Shaping a nanobody to fit a Streptomyces response regulator

The target was a Streptomyces response regulator transcription factor, or possibly one domain of it: MRRTGELTPAERDVLCLLGAGLSNAEIADQLYLSAGTVKAHISRILTRTGCATRVQAAVLAHEAGLLTNRWALP

The starting binder was a nanobody: QVQLQESGGGLVQPGGSLRLSCAASGRIFSLDAMSWFRQAPGKEREFVATALWSGALTFYADSVQGRFTVSRDNAKNTVYLQMNSLKPEDTAVYYCAIREFVRGRRGPLYWGQGTQVTVSS

Co-folded model of the target and the binder:
Amino acid sequence: MRRTGELTPAERDVLCLLGAGLSNAEIADQLYLSAGTVKAHISRILTRTGCATRVQAAVLAHEAGLLTNRWALP
Amino acid sequence: QVQLQESGGGLVQPGGSLRLSCAASGRIFSLDAMSWFRQAPGKEREFVATALWSGALTFYADSVQGRFTVSRDNAKNTVYLQMNSLKPEDTAVYYCAIREFVRGRRGPLYWGQGTQVTVSS
Repeated sequence: MRRTGELTPAERDVLCLLGAGLSNAEIADQLYLSAGTVKAHISRILTRTGCATRVQAAVLAHEAGLLTNRWALP
Repeated sequence: QVQLQESGGGLVQPGGSLRLSCAASGRIFSLDAMSWFRQAPGKEREFVATALWSGALTFYADSVQGRFTVSRDNAKNTVYLQMNSLKPEDTAVYYCAIREFVRGRRGPLYWGQGTQVTVSS
């Protein structure tokens, strides 16, 4: 059982990036963060969502509808 | 292709507040990130804050955490930096930047011209 409604808006955004298939390096580049900081955020999200892996988190993002056409060109 | 214009800088007393704006022209996509940097005289440009364009995701440098807040108005293609509890060490030229997202490689970085913030009694 996975719950995304308990996530902060920031955690939800990181989950969306995982679901969009961004690597830690891509996330770090976009957010001007160190690799360590990105890893820590992902670890917290995995714990909060009950996911053991980033693949499970990516699946969760899709199941929860977090990846609708937000990245489509207007 | 994206052009950035900062505004809102000025002179303010310690403890005061300012709100900076960064207006972007051109298309901004959901995975693009808007960031604020600052450069004090004789120092390297340093990171201040970043926000993902399409979400609530924000990150702050330790030196400004709890005092500065990023927000945005998507309809105006504008990002804001609300600066509270200002200190003399916040004195710098503040720059807005956008990092375009490109899959598989580091995307290009576009800079604004900067706006001066001076915190002095």

The site was mostly helical. It included the target's stretch from P9 to L17, a polar patch at E26, D29 and Q30, the hydrophobic run of L31, Y32 and L33, and farther along the chain H41, R70 and W71. At the start, the nanobody's CDR1 lay by target W71, CDR2 reached from D13 to H41, and CDR3 covered the polar patch, while framework residues F37 and F47 rested on target Y32. Residues are numbered sequentially along each chain, not by an antibody scheme. All structures and outcomes here came from computation, with nothing measured.

The first design made the changes L31F/L57V. In CDR1, binder L31 had touched target W71 and hydrogen bonded through its backbone to Q30. In CDR2, L57 had lain against target A10, D13, V14 and L31, with a backbone hydrogen bond to D13. The design ranked higher than the start and became the best so far. The nanobody shifted: F31 met target C16, R70 and W71, V57 sat against A10 and H41, and binder S54 took over hydrogen bonding to D13 from A56 and position 57. An aromatic ring plausibly suited the surface beside W71, but the changes came together and neither could take the credit alone.

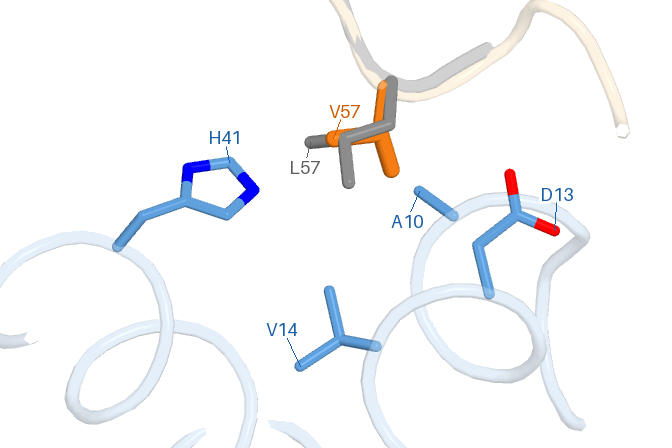
L57V near target A10, D13, V14 and H41, with the old binder laid onto the new pose; the old side chain is gray, the new one orange and target residues blue. Throughout, dashed lines are the polar contacts of just the one model drawn; the discussion ignores those that don't recur across predictions.

Next came S30K/G104A. Binder S30 in CDR1 only grazed target R70, and G104 in CDR3 made a backbone-to-backbone hydrogen bond with target A20. This design was far inferior by the score, with no reliable placement on the target. Lysine may have been repelled by R70, or alanine may have restricted a bend that glycine allowed.

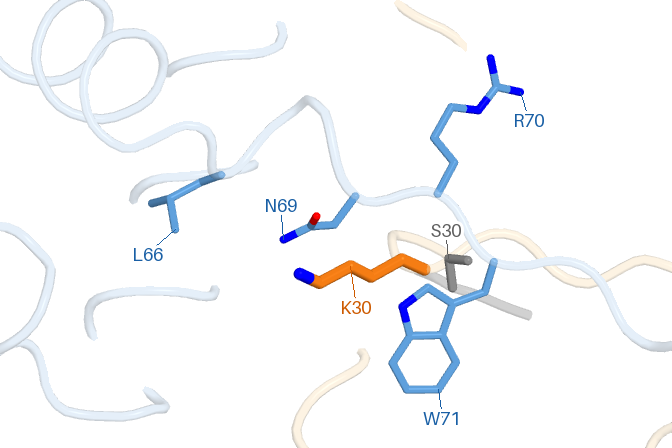
S30K beside target L66, N69, R70 and W71.

W53N/V57Y altered CDR2. Binder W53 had hydrogen bonded to target D13 and lain across C16 and L17, while V57 touched A10 and H41. The ranking hardly moved, and the best design so far was kept. N53 merely brushed D13 and R70, whereas Y57 reached A10, V14 and H41 and hydrogen bonded to the histidine. A gain at 57 may have offset a loss at 53, though the pair was not separated.

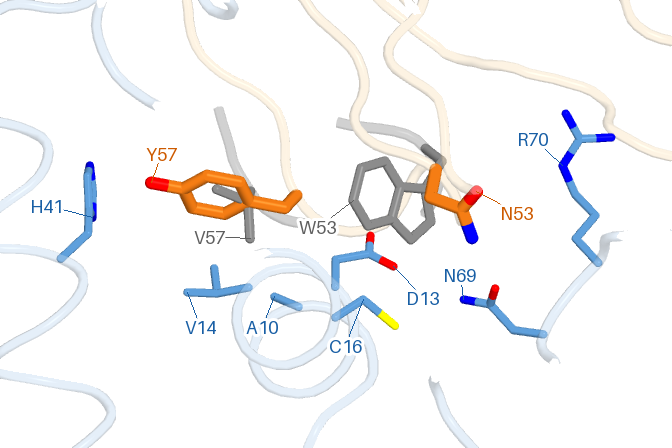
W53N/V57Y among target A10, D13, V14, C16, H41 and R70.

R105G removed a CDR3 side chain that had only light contact with target L22 and Q30. It ranked lower. The glycine backbone hydrogen bonded to Q30, but binder F47 lost touch with target L33. That distant loss suggested a small adjustment of the whole nanobody, though the contacts gave no clear cause for the drop.

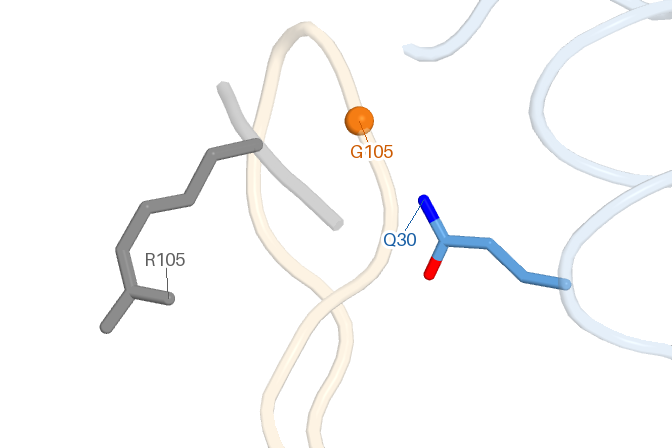
R105G next to target Q30.

A56V enlarged a CDR2 alanine that rested on target P9 and A10. The score put it far below the best design so far, and no dependable complex was predicted. The likely reason was space: a methyl group fitted against the start of this helix, where a branched valine may have pushed the loop away.

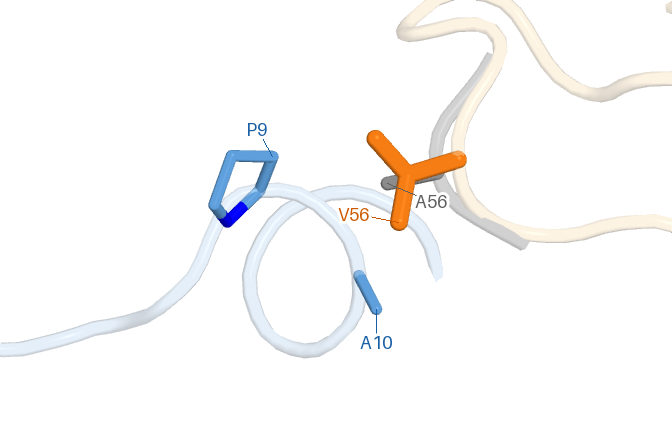
A56V against target P9 and A10.

G107S added a side chain to a CDR3 glycine whose backbone hydrogen bonded to target Q30. The result was inferior by the score. S107 made no lasting contact with the target, although neighboring R106 gained packing against D29. Glycine can adopt backbone angles that other residues resist, and that freedom may have been needed to reach Q30.

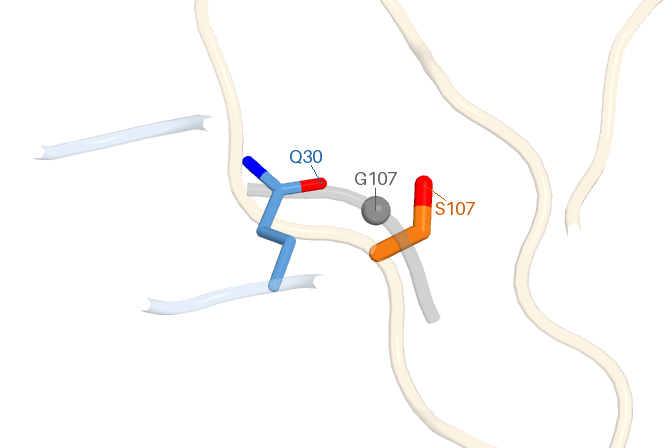
G107S near target Q30.

F31E put a carboxylate in place of the binder ring that lay on target C16, R70 and W71. This ranked much lower, and the model could not settle on a binding position. Although glutamate could in principle pair with R70, the patch appeared to prefer a broad nonpolar face to a charge that is costly to strip of water.

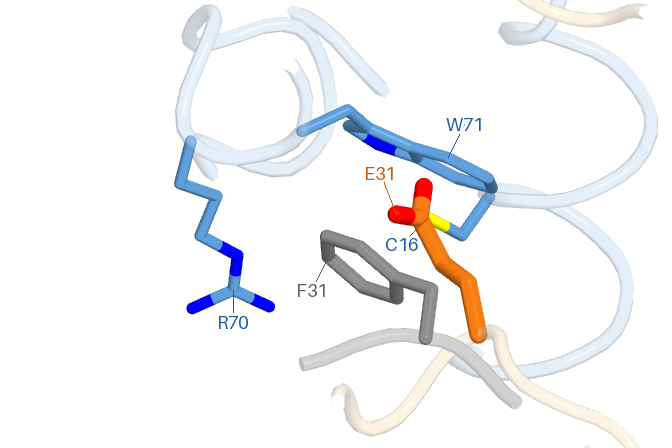
F31E overlaid on the earlier pose, with target C16, R70 and W71.

F31T/F101T replaced the same ring along with another in CDR3, where F101 touched target L17, L22, Q30, L31 and W71. The design was greatly inferior by the score and had no trustworthy pose. Small, polar threonines probably left too much hydrophobic surface uncovered, but the share of each was unknown.

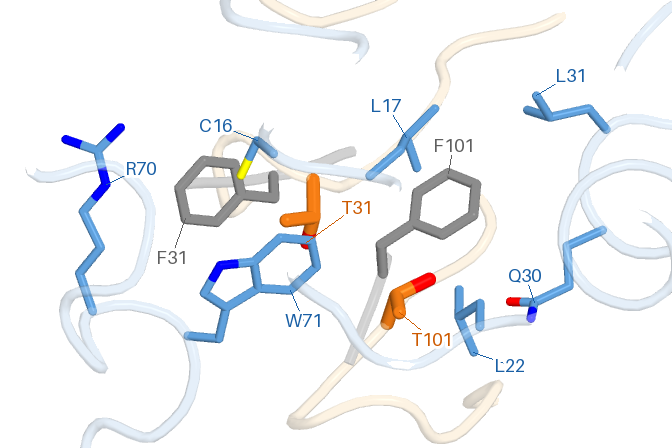
F31T/F101T overlaid on the earlier pose, with target C16, L17, L22, Q30, L31, R70 and W71.

S30Y/F59Y introduced tyrosines at binder S30, on the fringe of target R70, and at F59 in CDR2, which lay on target L33, T37 and H41. It too ranked far lower, without a convincing placement. The added bulk at 30 or the new hydroxyl at 59 could have been responsible.

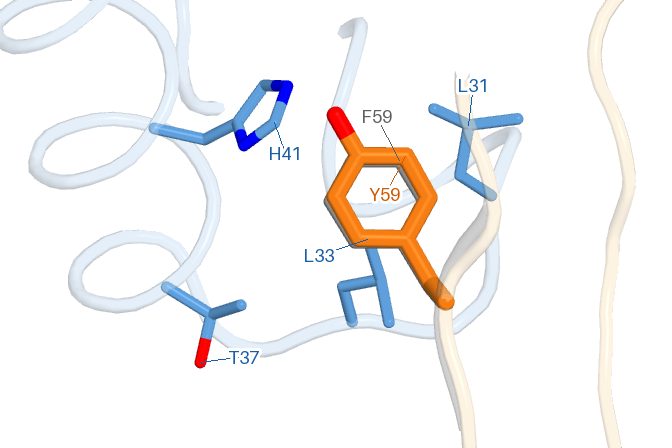
F59Y overlaid on the earlier pose, with target L31, L33, T37 and H41.

In L52I/V57K, both changes fell in CDR2. Binder L52 had packed against target D13 and L31, and V57 against A10 and H41. The score placed this design well beneath the best so far, and its docking was uncertain. Isoleucine branches closer to the backbone and may have fitted poorly, or lysine may have buried its charge beside H41. Size alone at 57 seemed an unlikely explanation, since tyrosine had been accommodated.

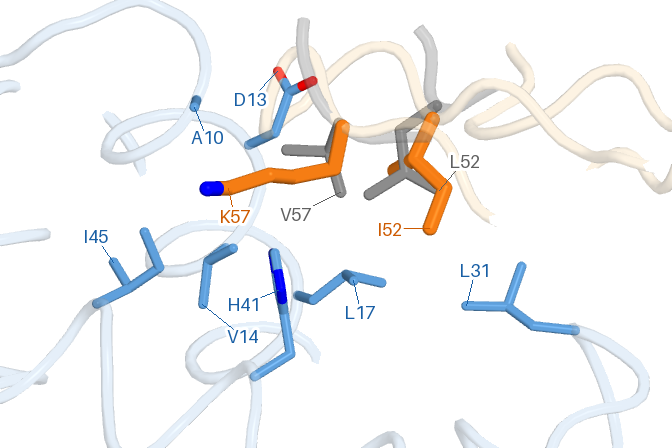
L52I/V57K overlaid on the earlier pose, with target A10, D13, V14, L17, L31, H41 and I45.

F59L exchanged the binder ring on target L33, T37 and H41 for an aliphatic side chain. By the score it was far inferior, and no clear binding mode emerged. Being hydrophobic was apparently not enough here. Leucine probably lacked the reach and flat face needed to span from L33 to the histidine.

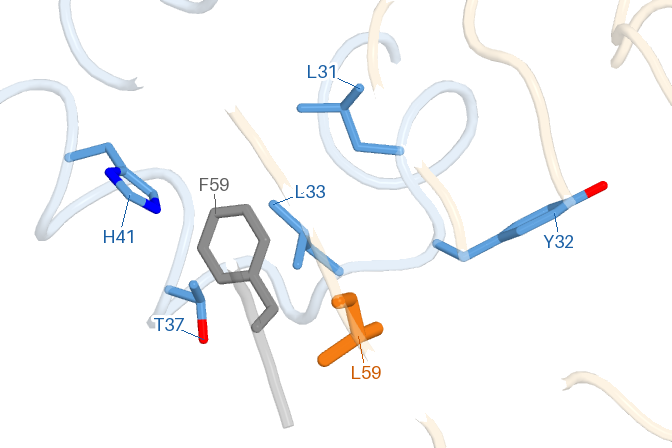
F59L beside target L31, Y32, L33, T37 and H41.

F59Y/G107N changed that ring again, together with the CDR3 glycine that hydrogen bonded to target Q30. The design ranked lower, though it kept a pose. Y59 lay on target L31 and L33 but no longer on T37 or H41, and N107 had no stable contact, echoing serine at that position. Either loss could have mattered. Tyrosine at 59 was at least compatible with a complex, which cast some suspicion on S30Y in the earlier pair.

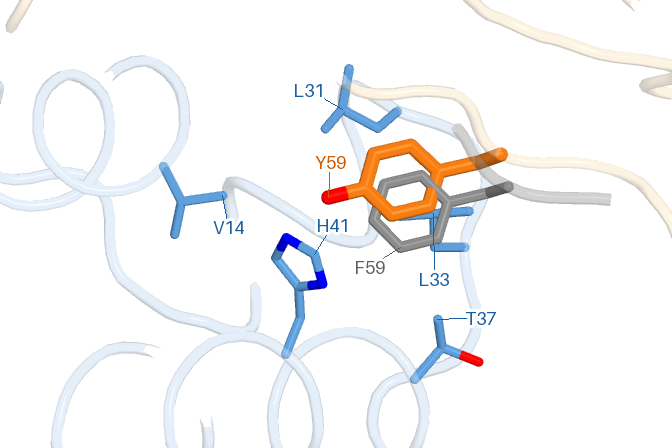
F59Y with target V14, L31, L33, T37 and H41.

F101I swapped out the CDR3 ring that touched target L17, L22, Q30, L31 and W71. This design was superior by the score and was carried forward. I101 itself touched only W71, but its neighbors gained: binder V102 made a backbone hydrogen bond to target Q30, and R103 hydrogen bonded to the backbone of A20 and lay against G21. Binder R106 gave up its packing on Q30. A more compact hydrophobic residue may have let the loop settle better, even while touching less of the target itself.

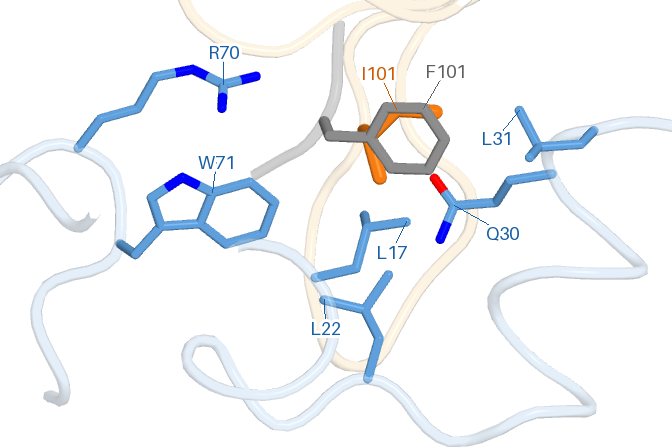
F101I among target L17, L22, Q30, L31, R70 and W71.

D32N/R105G was made on that new background. Binder D32 in CDR1 had no persistent target contact, and R105 by now hydrogen bonded to target Q30 through its backbone. The pair ranked higher and became the best design so far. N32 remained off the target and G105 kept the backbone bond, so the contacts did not explain the gain. R105G alone had ranked lower before; the difference could have come from D32N, from the loop now carrying I101, or from both.

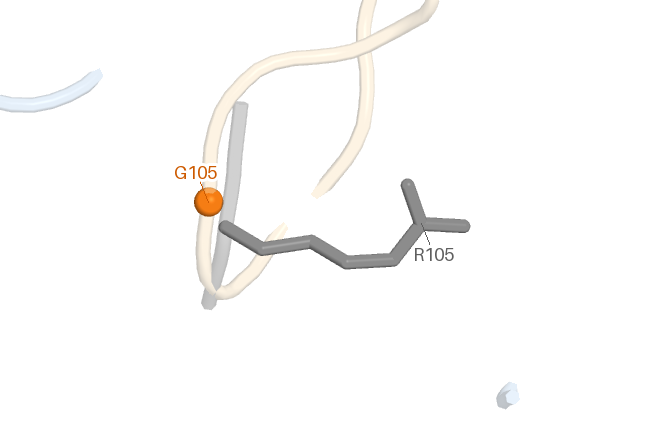
R105G, with no target residue close enough to be drawn.

G105L/R106K changed adjacent CDR3 residues. Binder G105 held the backbone bond to target Q30, and R106 packed against D29 and formed a salt bridge with it. The outcome was inferior by the score. K106 preserved the salt bridge and also touched Q30, but L105 lost steady contact, and the bond from binder G107 to Q30 disappeared too. Disturbed backbone bonding looked the likelier cause, although neither change was tested alone.

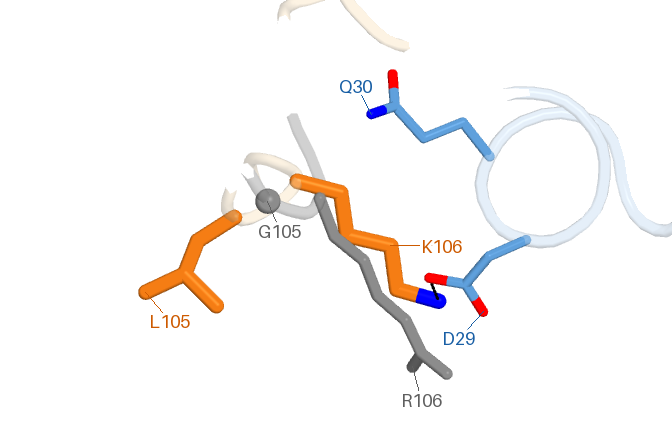
G105L/R106K near target D29 and Q30.

F59W offered a larger ring to target L33, T37 and H41, where the phenylalanine sat. It ranked about level with the best design so far and was not adopted. W59 kept L33 and H41 and traded T37 for target L31, while binder F31 lost contact with W71. This fitted a preference for an aromatic ring that reaches H41, with no evident reward for extra size.

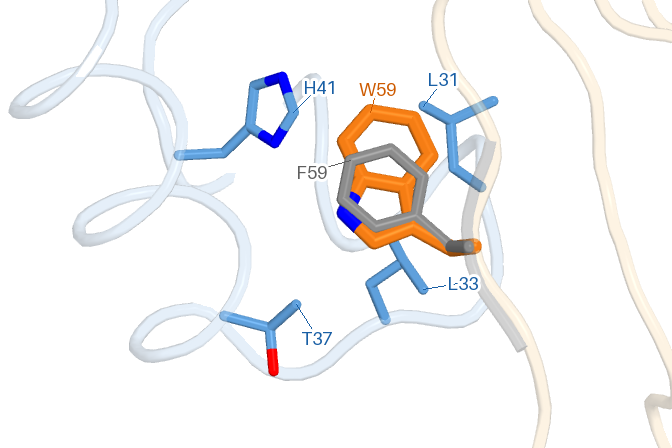
F59W against target L31, L33, T37 and H41.

V57N put an amide in place of the CDR2 valine, which by then touched target A10, D13 and H41. The design was superior by the score and became the new best. N57 still packed against A10, and it hydrogen bonded to the backbone of A10 and to D13 and H41. Asparagine is close to valine in size but can both donate and accept hydrogen bonds, so it probably satisfied polar groups that valine could only cover.

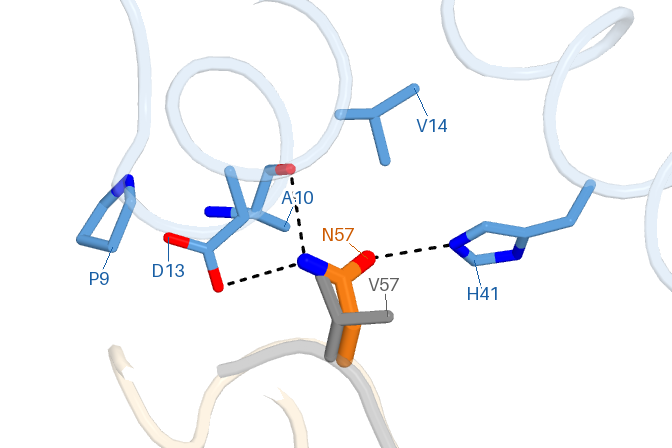
V57N among target P9, A10, D13, V14 and H41.

That design was the best overall. It carried L31F/D32N/L57N/F101I/R105G relative to the start, ranked far higher, and had a confidently predicted interface.

Its sequence was: QVQLQESGGGLVQPGGSLRLSCAASGRIFSFNAMSWFRQAPGKEREFVATALWSGANTFYADSVQGRFTVSRDNAKNTVYLQMNSLKPEDTAVYYCAIREIVRGGRGPLYWGQGTQVTVSS

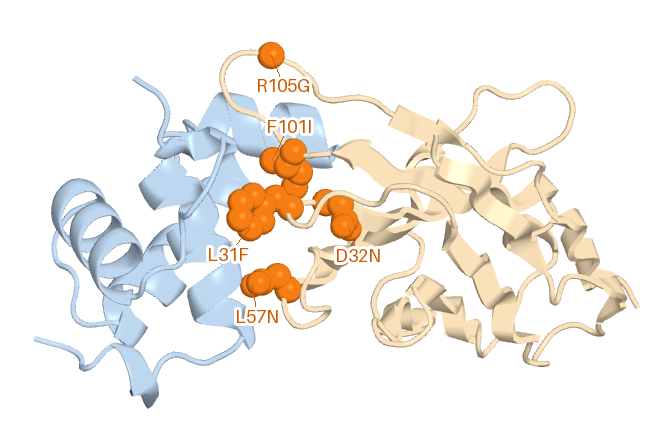
The final complex, with the target pale blue, the binder pale orange and the side chains that differ from the start as orange spheres.

For this target, the predictions favored a large nonpolar ring at binder position 31 against target C16 and W71, with a more compact hydrophobic residue, isoleucine, at 101. In CDR2 they favored a small alanine at 56 against target P9 and A10, a neutral hydrogen-bonding asparagine at 57 among A10, D13 and H41, and phenylalanine or tryptophan at 59 across L33 and H41. Binder L52, W53 and S54 also surrounded target D13, and framework F37 and F47 covered Y32, though none of these was varied alone.

In CDR3, the favored design presented its backbone to target E26 and Q30, with glycines at 104, 105 and 107 and a positive charge at 106 facing D29. The case for glycine was clearest at 107 and depended on context at 105. The predictions argued against a negative charge at 31, a branched residue at 56, leucine at 59 and a side chain at 107. Larger residues at 30 and lysine at 57 also deserved caution, with less certainty because they appeared only in pairs.